Designing a minibinder against a Streptomyces carrier domain-containing protein

Target, a carrier domain-containing protein from Streptomyces (possibly one domain of it): MTAGPRAGELTEPYERRIAEIWTAALGVPVTTAGHDFFAGGGDSFQAALATAQVRREWGLEITVQLLIDHPVVGDFADRVAQFVEEQ

Starting binder: MTPEERLEYLQAVERFILLNQILARRFIREARREMREHPGDEGRQRRLRRRIRRLEYAQIILAEALAGAREAIAEAREAVA

Folding the sequences together gives this model.
């Protein structure tokens, strides 16, 4: 029951910052944790932009595969947080 | 962001995409090698096949991203000139 749909508010610090990064890459607001990058209209180049900025923001060795595998902003943010904690 | 800074940034994004393409090809090779090394491990075979499918999908996404980055770079170069 810990993995229900991500439809709520952006409440986690990683969620909020990643939503800002996605907003900048997409050019439209990402305001809920349930926002899906590709279903919400994002394209492949924007995915690379967003991922590159996340990599730079936290010094992570991530690839675009992470966003492809976790296209909902809340899920993506959870994965980023895990990577930051493992550093 | 100045036009020059934007161009440099987009070029870095292009390099990031190219690196991702290289890594995807390497990871597919490694996954195939691991499958050959554990032929009777049905669970591992299923996980590795799924991993390869996801990496192949990522290759499609990355090719599209590369084309987009190159279009953006061309536009950014015009803004610098």
């Amino acid at each position: 029951m810990t993995a229900g749909p991500r439809a709520g508010e952006l409440t986690e610090p990683y969620e909020r910052r990643i939503a800002e990064i996605w907003t900048a890459a997409l050019g439209v607001p990402v305001t809920t944790a349930g926002h899906d990058f590709f279903a919400g209209g994002g394209d492949s180049f924007q995915a690379a932009l967003a991922t590159a900025q996340v990599r730079r923001e936290w010094g992570l060795e991530i690839t675009v595969q992470l966003l492809i595998d976790h296209p909902v902003v809340g899920d993506f943010a959870d994965r980023v947080a895990q990577f930051v904690e493992e550093q | 962001m100045t036009p020059e800074e934007r161009l440099e940034y987009l070029q870095a994004v292009e390099r990031f995409i190219l690196l991702n393409q290289i890594l995807a090809r390497r990871f597919i090779r490694e996954a195939r090698r691991e499958m050959r090394e554990h032929p009777g491990d049905e669970g591992r075979q299923r996980r590795l096949r799924r991993r390869i499918r996801r990496l192949e999908y990522a290759q499609i996404i990355l090719a599209e991203a590369l084309a987009g980055a190159r279009e953006a770079i061309a536009e950014a170069r015009e803004a610098v000139a």

All structures and binding outcomes described here were predicted by computation, and none was measured in an experiment.

1. Introducing L55Y and I61N into the binder greatly decreased its predicted affinity relative to the template, meaning the best design so far, here the starting one. Binder Ile61, on helix 2, had rested against target Ser44 and Ile68, while binder Leu55 only grazed target Gln65. The candidate could not be placed reliably on the target. Polar asparagine was probably a poor partner for Ile68, although the two substitutions were not tested separately.

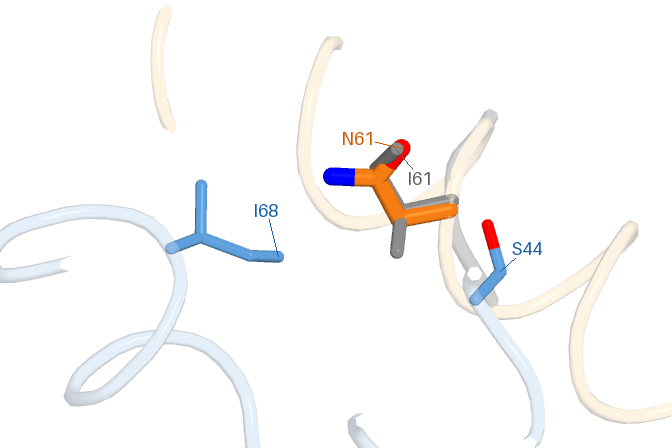
I61N laid onto the template's pose near target Ser44 and Ile68, with the old side chain gray, the new one orange and target residues blue. Only one of the repeated predictions is pictured each time, with dashes for its possible hydrogen bonds; the discussion ignores those that don't recur across predictions.

2. The modeling suggested that E64K with A65V, versus the template, loosened binding severely. Both original residues had met target Ser44, Glu64 through a hydrogen bond and Ala65 through close packing. No dependable arrangement emerged for the candidate. Lysine cannot accept a hydrogen bond as a carboxylate does, and branched valine needs more room than alanine, so either could have disturbed this spot.

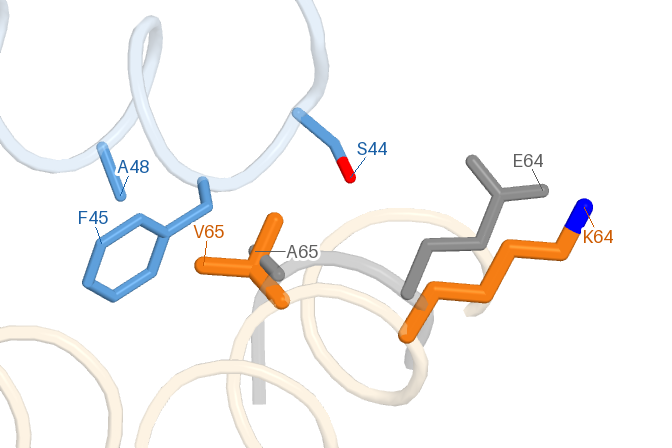
A65V and E64K beside target Ser44, Phe45 and Ala48.

3. Given L10S, E64I and A72I, the model expected greatly diminished binding. In the template, Leu10 had brushed target Phe45 and Leu49, Glu64 had hydrogen-bonded to target Ser44, and Ala72 had lain against Phe45. The new contacts were too uncertain to describe. An isoleucine side chain could not have kept the hydrogen bond, which offered one plausible cause without clearing the other substitutions.

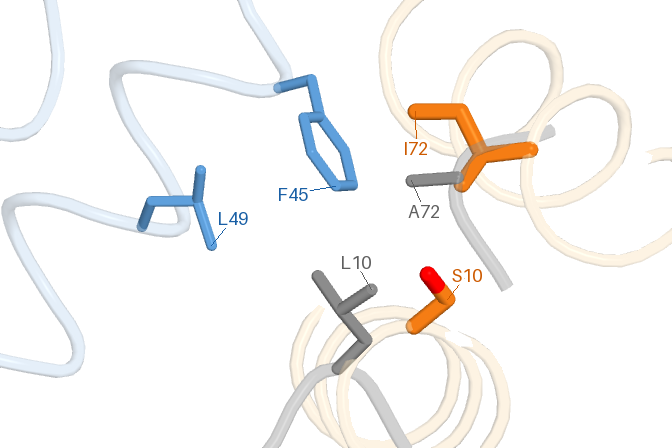
A72I and L10S with target Phe45 and Leu49.

4. F16D with A69Y weakened predicted binding drastically. Binder Phe16, on helix 1, had spread its ring across target Thr51, Ala52, Arg55 and Val64, and binder Ala69 had touched target Phe45. The candidate had no convincing docked position. A short, charged aspartate would cover little of the ring's patch and be costly to bury, while tyrosine may have crowded Phe45.

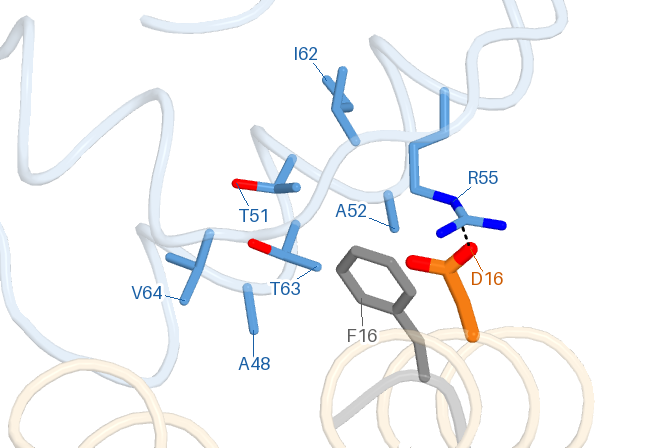
F16D among target residues including Thr51, Ala52, Arg55 and Val64.

5. Introducing I61N, A65Y and A69L sharply decreased the computed affinity. The replaced residues formed a stripe along helix 2, with Ile61 against target Ser44 and Ile68, Ala65 against target Ser44, and Ala69 against target Phe45. With no trustworthy structure, the cause could only be inferred. Enlarging both alanines may have held the helix away from the target, and asparagine again removed nonpolar surface.

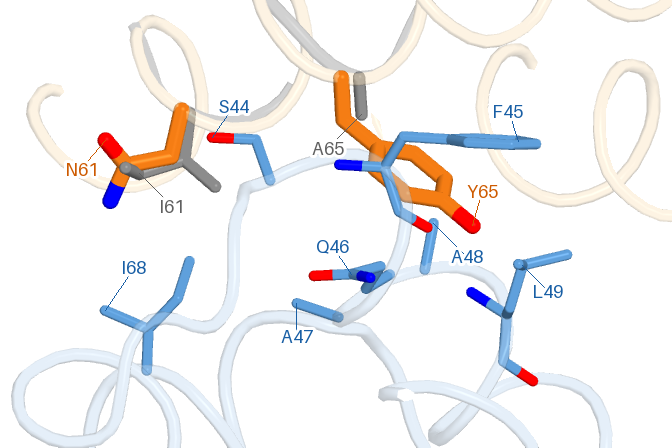
A65Y and I61N laid onto the template's pose, with target residues including Ser44, Phe45, Ala48 and Ile68.

6. The modeled complex suggested that E64D with G68T, versus the template, tightened binding. The shorter Asp64 kept the hydrogen bond to target Ser44 and also nestled against that residue. Binder Thr68 leaned on target Phe45, which glycine had scarcely reached. Elsewhere in the binder, the Ala65 backbone gained a hydrogen bond to Ser44, and Ala72 lost contact with Phe45. Together the substitutions appeared to seat helix 2 more snugly, and this candidate became the template.

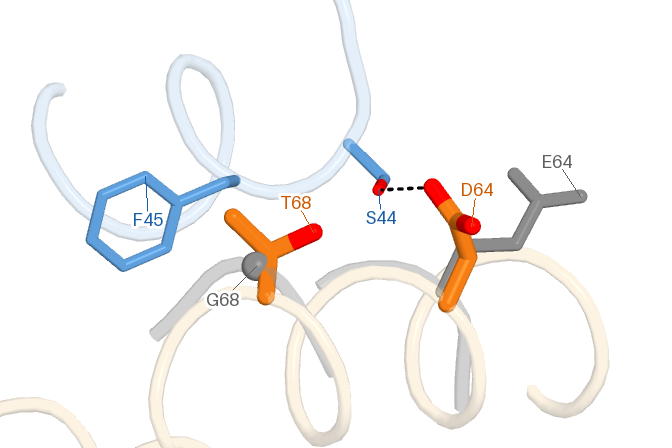
E64D and G68T next to target Ser44 and Phe45.

7. Given L19A, R54L and A65I, the model expected much poorer binding. Binder Leu19 had only skimmed target Arg55, as binder Arg54 had target Gln65 and Asp69. Binder Ala65, however, had sat directly against target Ser44, with its backbone hydrogen-bonded there. The candidate's placement was unresolved. Bulky isoleucine at such close quarters was the likeliest problem, though the other changes may have contributed.

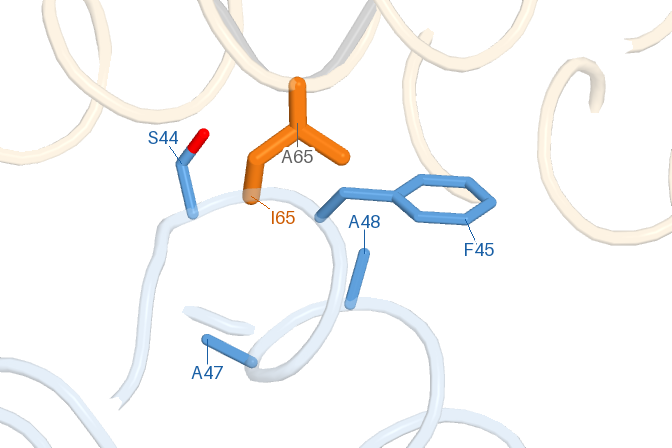
A65I laid onto the template's pose near target Ser44, Phe45, Ala47 and Ala48.

8. L55M with I61V weakened predicted binding. Binder Met55 made a fuller contact with target Gln65 than leucine had, and binder Val61 still met target Ser44 and Ile68, so the contacts alone did not explain the decline. Valine is one carbon smaller than isoleucine and may have filled the same space less well.

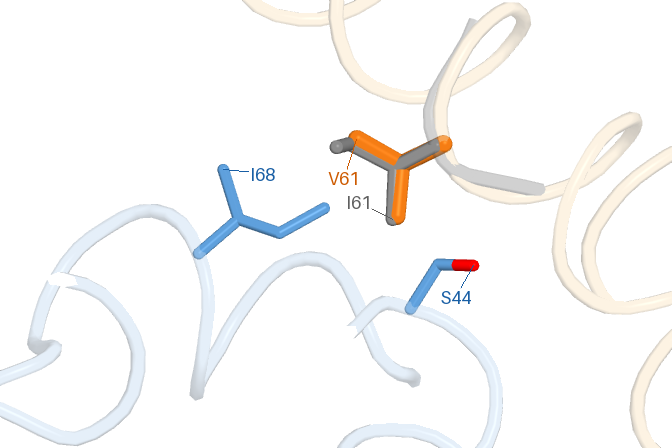
I61V with target Ser44 and Ile68.

9. Introducing N20L and A67E greatly decreased the modeled affinity. Binder Asn20, on helix 1, had lain against target Thr63 and hydrogen-bonded to the backbone of target Val64, whereas binder Ala67 had no consistent partner. No reliable complex was obtained. Leucine resembles asparagine in size but lacks its amide, so loss of that hydrogen bond was the more natural explanation.

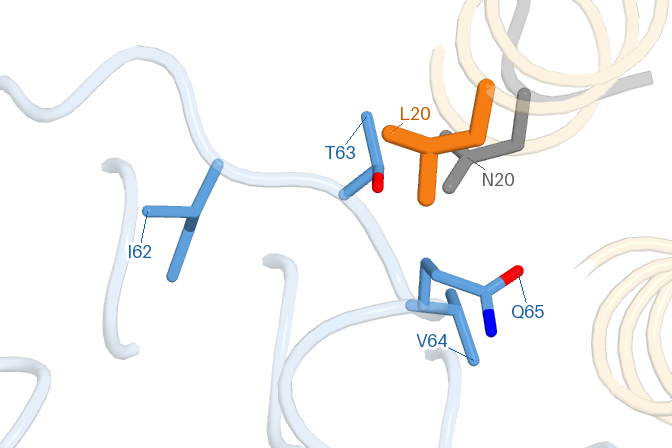
N20L laid onto the template's pose beside target Ile62, Thr63, Val64 and Gln65.

10. The modeled complex suggested that Y9V with D64E, versus the template, loosened binding considerably. On helix 1, Tyr9 had reached target Leu49, but the smaller valine held no lasting contact. Binder Glu64 only brushed target Ser44, without the packing and hydrogen bond of aspartate. Glutamate had made that bond in the starting design, so any penalty for its length probably depended on the surrounding residues.

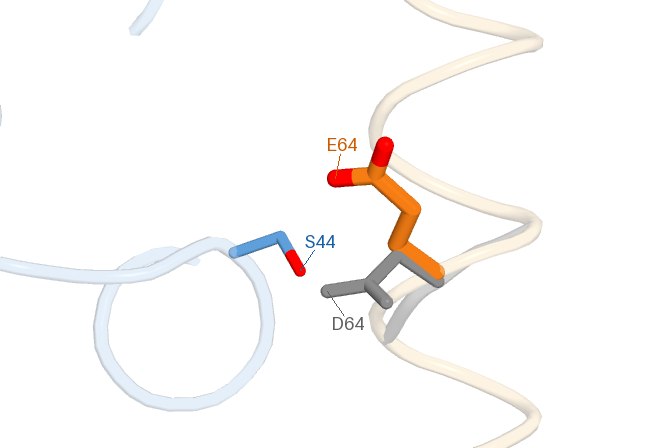
D64E next to target Ser44.

11. Given Y9W, A12E and I60F, the model expected greatly improved binding. Binder Trp9 exchanged tyrosine's contact with target Leu49 for target Ala52, Gln53 and Arg56. Binder Glu12 formed a salt bridge with the same arginine, where alanine had had no regular partner. Binder Val13 also gained target Ala48, and binder Phe16 gained target Thr63, while position 60 engaged the target neither before nor after. The broad indole ring and the complementary charge plausibly drove the gain, although neither was isolated. All three substitutions passed into the new template.

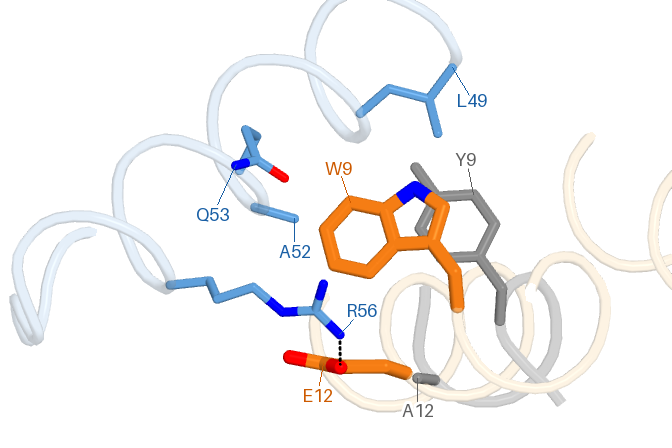
Y9W and A12E with target Leu49, Ala52, Gln53 and Arg56.

12. W9V with F16V weakened predicted binding severely. Binder Trp9 had covered target Ala52, Gln53 and Arg56, and binder Phe16 had covered target Thr51, Ala52, Arg55, Thr63 and Val64. The model found no credible position for this candidate. Valine is hydrophobic but short, which suggested that these sites needed the reach and area of a ring as well as nonpolar character.

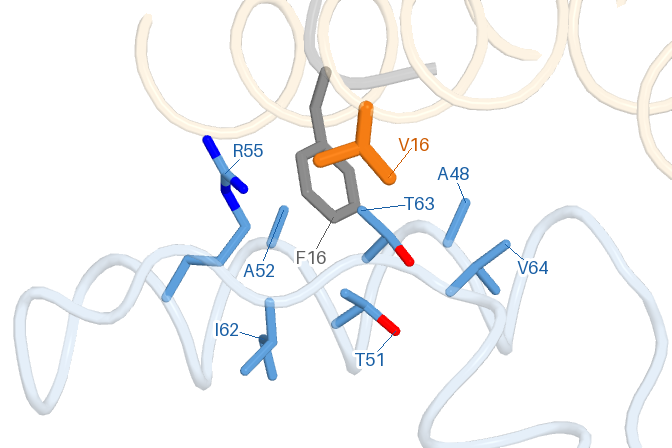
F16V among target residues including Thr51, Ala52, Arg55, Thr63 and Val64.

13. Introducing W9R and T68E steeply decreased the predicted affinity. The template's Trp9 had lain along target Ala52, Gln53 and Arg56, and its Thr68 against target Phe45, but the replacements could not be located with confidence. The new arginine may have been repelled by Arg56, and glutamate would have put a charge where threonine offered a methyl group to an aromatic ring.

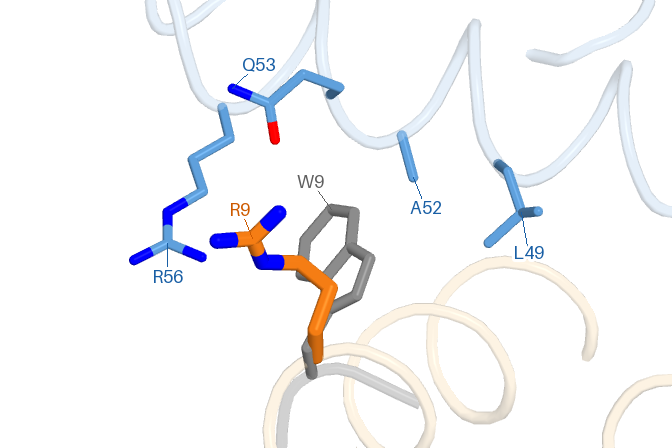
W9R near target Leu49, Ala52, Gln53 and Arg56.

14. The modeled complex suggested that E12L with I61A, versus the template, loosened binding greatly. Binder Leu12 lost the salt bridge and hardly reached target Arg56. Binder Ala61 made a backbone hydrogen bond to target Ser44 but gave up isoleucine's packing against target Ser44 and Ile68. Binder Ala65 picked up target Phe45, while binder Val13 and Asp64 lost their packing against target Ala48 and Ser44, respectively. The new contacts apparently could not repay these losses.

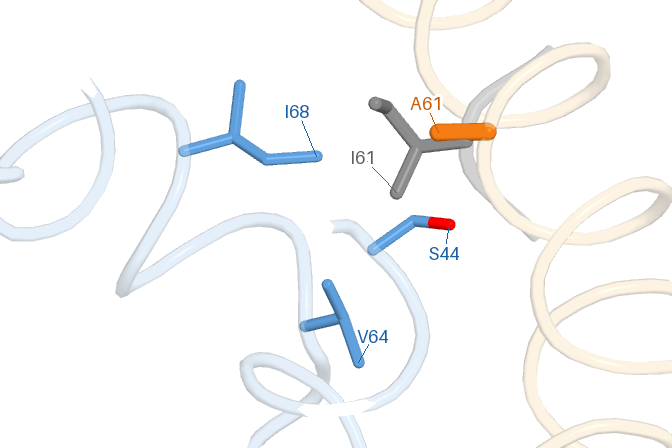
I61A with target Ser44, Val64 and Ile68.

15. Given I17L, A65T and T68V, the model expected strongly diminished binding. Locally little seemed amiss: Leu17 retained target Ala48, Val68 retained target Phe45, and Thr65 hydrogen-bonded to target Ser44 while touching both it and Phe45. Yet binder Val13, Tyr57 and Ile61 parted from target Ala48, Ile68 and Ser44, respectively. The added bulk at binder position 65 may have shifted the helices, so that the cost appeared away from the substituted residues.

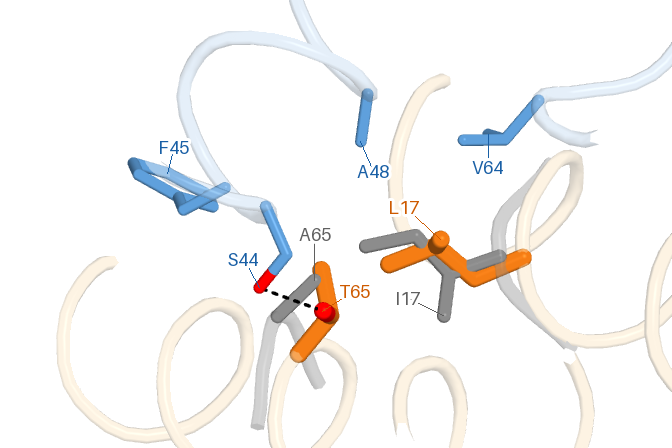
A65T and I17L beside target Ser44, Phe45, Ala48 and Val64.

16. E12Q, L55E and A65L together weakened computed binding by a wide margin. Binder Glu12 had paired with target Arg56, binder Leu55 had just reached target Gln65, and binder Ala65 had fitted tightly against target Ser44. The candidate's binding geometry remained uncertain. Neutral glutamine could not have preserved the salt bridge, and leucine was probably too large for alanine's place.

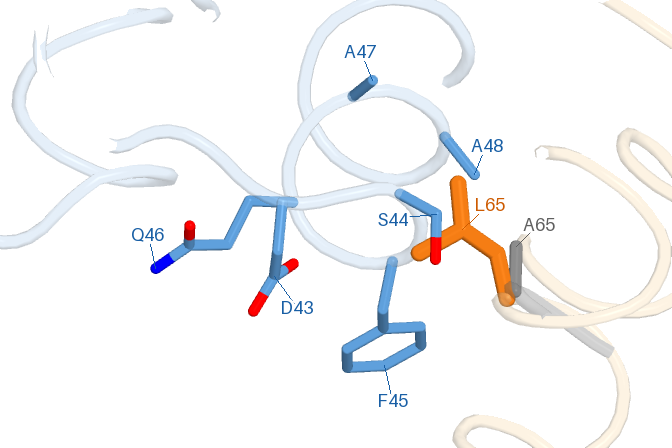
A65L laid onto the template's pose, with target residues Asp43 through Ala48.

17. Introducing L23F and A65M greatly decreased the expected affinity. Binder Leu23 had made only a glancing contact with target Thr63, in contrast to the close fit of binder Ala65 against target Ser44. No well-defined complex resulted. Even flexible methionine seemed too big for position 65, although an effect of the new phenylalanine could not be excluded.

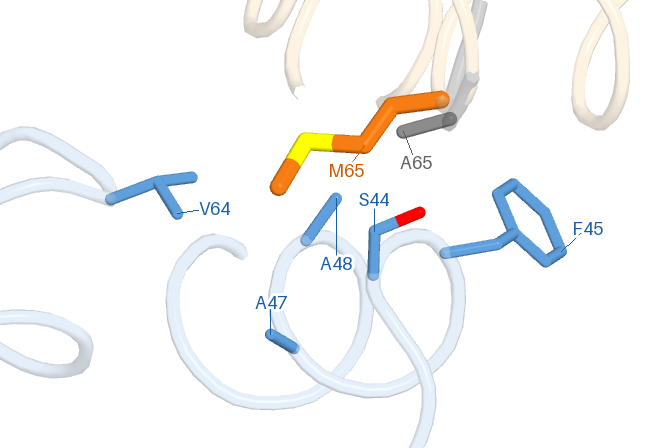
A65M near target Ser44, Phe45, Ala47, Ala48 and Val64.

The best design overall was candidate 11, which carried Y9W, A12E, I60F, E64D and G68T. It was predicted to bind far better than the starting design, and its interface was modeled with confidence.

Final binder: MTPEERLEWLQEVERFILLNQILARRFIREARREMREHPGDEGRQRRLRRRIRRLEYAQFILADALATAREAIAEAREAVA

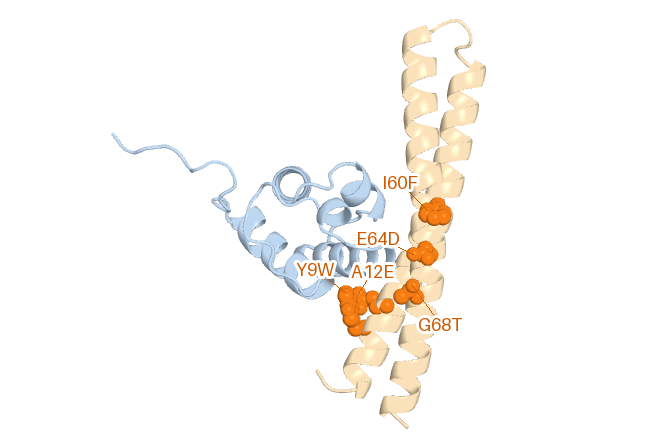
The whole final complex, with the target pale blue, the binder pale orange and the side chains that differ from the start as orange spheres.

On binder helix 1, the predictions favored large aromatic residues, with Trp9 over target Ala52, Gln53 and Arg56, and Phe16 over the patch around target Thr51, Arg55 and Val64. They also favored an acidic residue at position 12 to pair with target Arg56, and an amide at position 20 to bond with the backbone of target Val64. The binder's nonpolar Val13 and Ile17 together covered target Ala48 and Leu49.

On helix 2, the predictions favored a close fit around target Ser44 and Phe45, with isoleucine at 61, aspartate at 64, threonine at 68 and alanines at 65 and 69. Binder Tyr57 and Leu62 added hydrophobic contact with target Ile68 and Val64, respectively. In the final model, binder Arg54 formed a salt bridge with target Asp69 and a backbone hydrogen bond to target Gln65.

The predictions disfavored candidates that shrank the binder's residues at 9, 16 or 61, removed the acid at 12 or 64 or the amide at 20, or put a charge at 9, 16 or 68. Every candidate that enlarged binder Ala65 also fared far worse. Because substitutions always came in groups, these preferences were inferences, but the most consistent was to keep the binder small where it lay against target Ser44.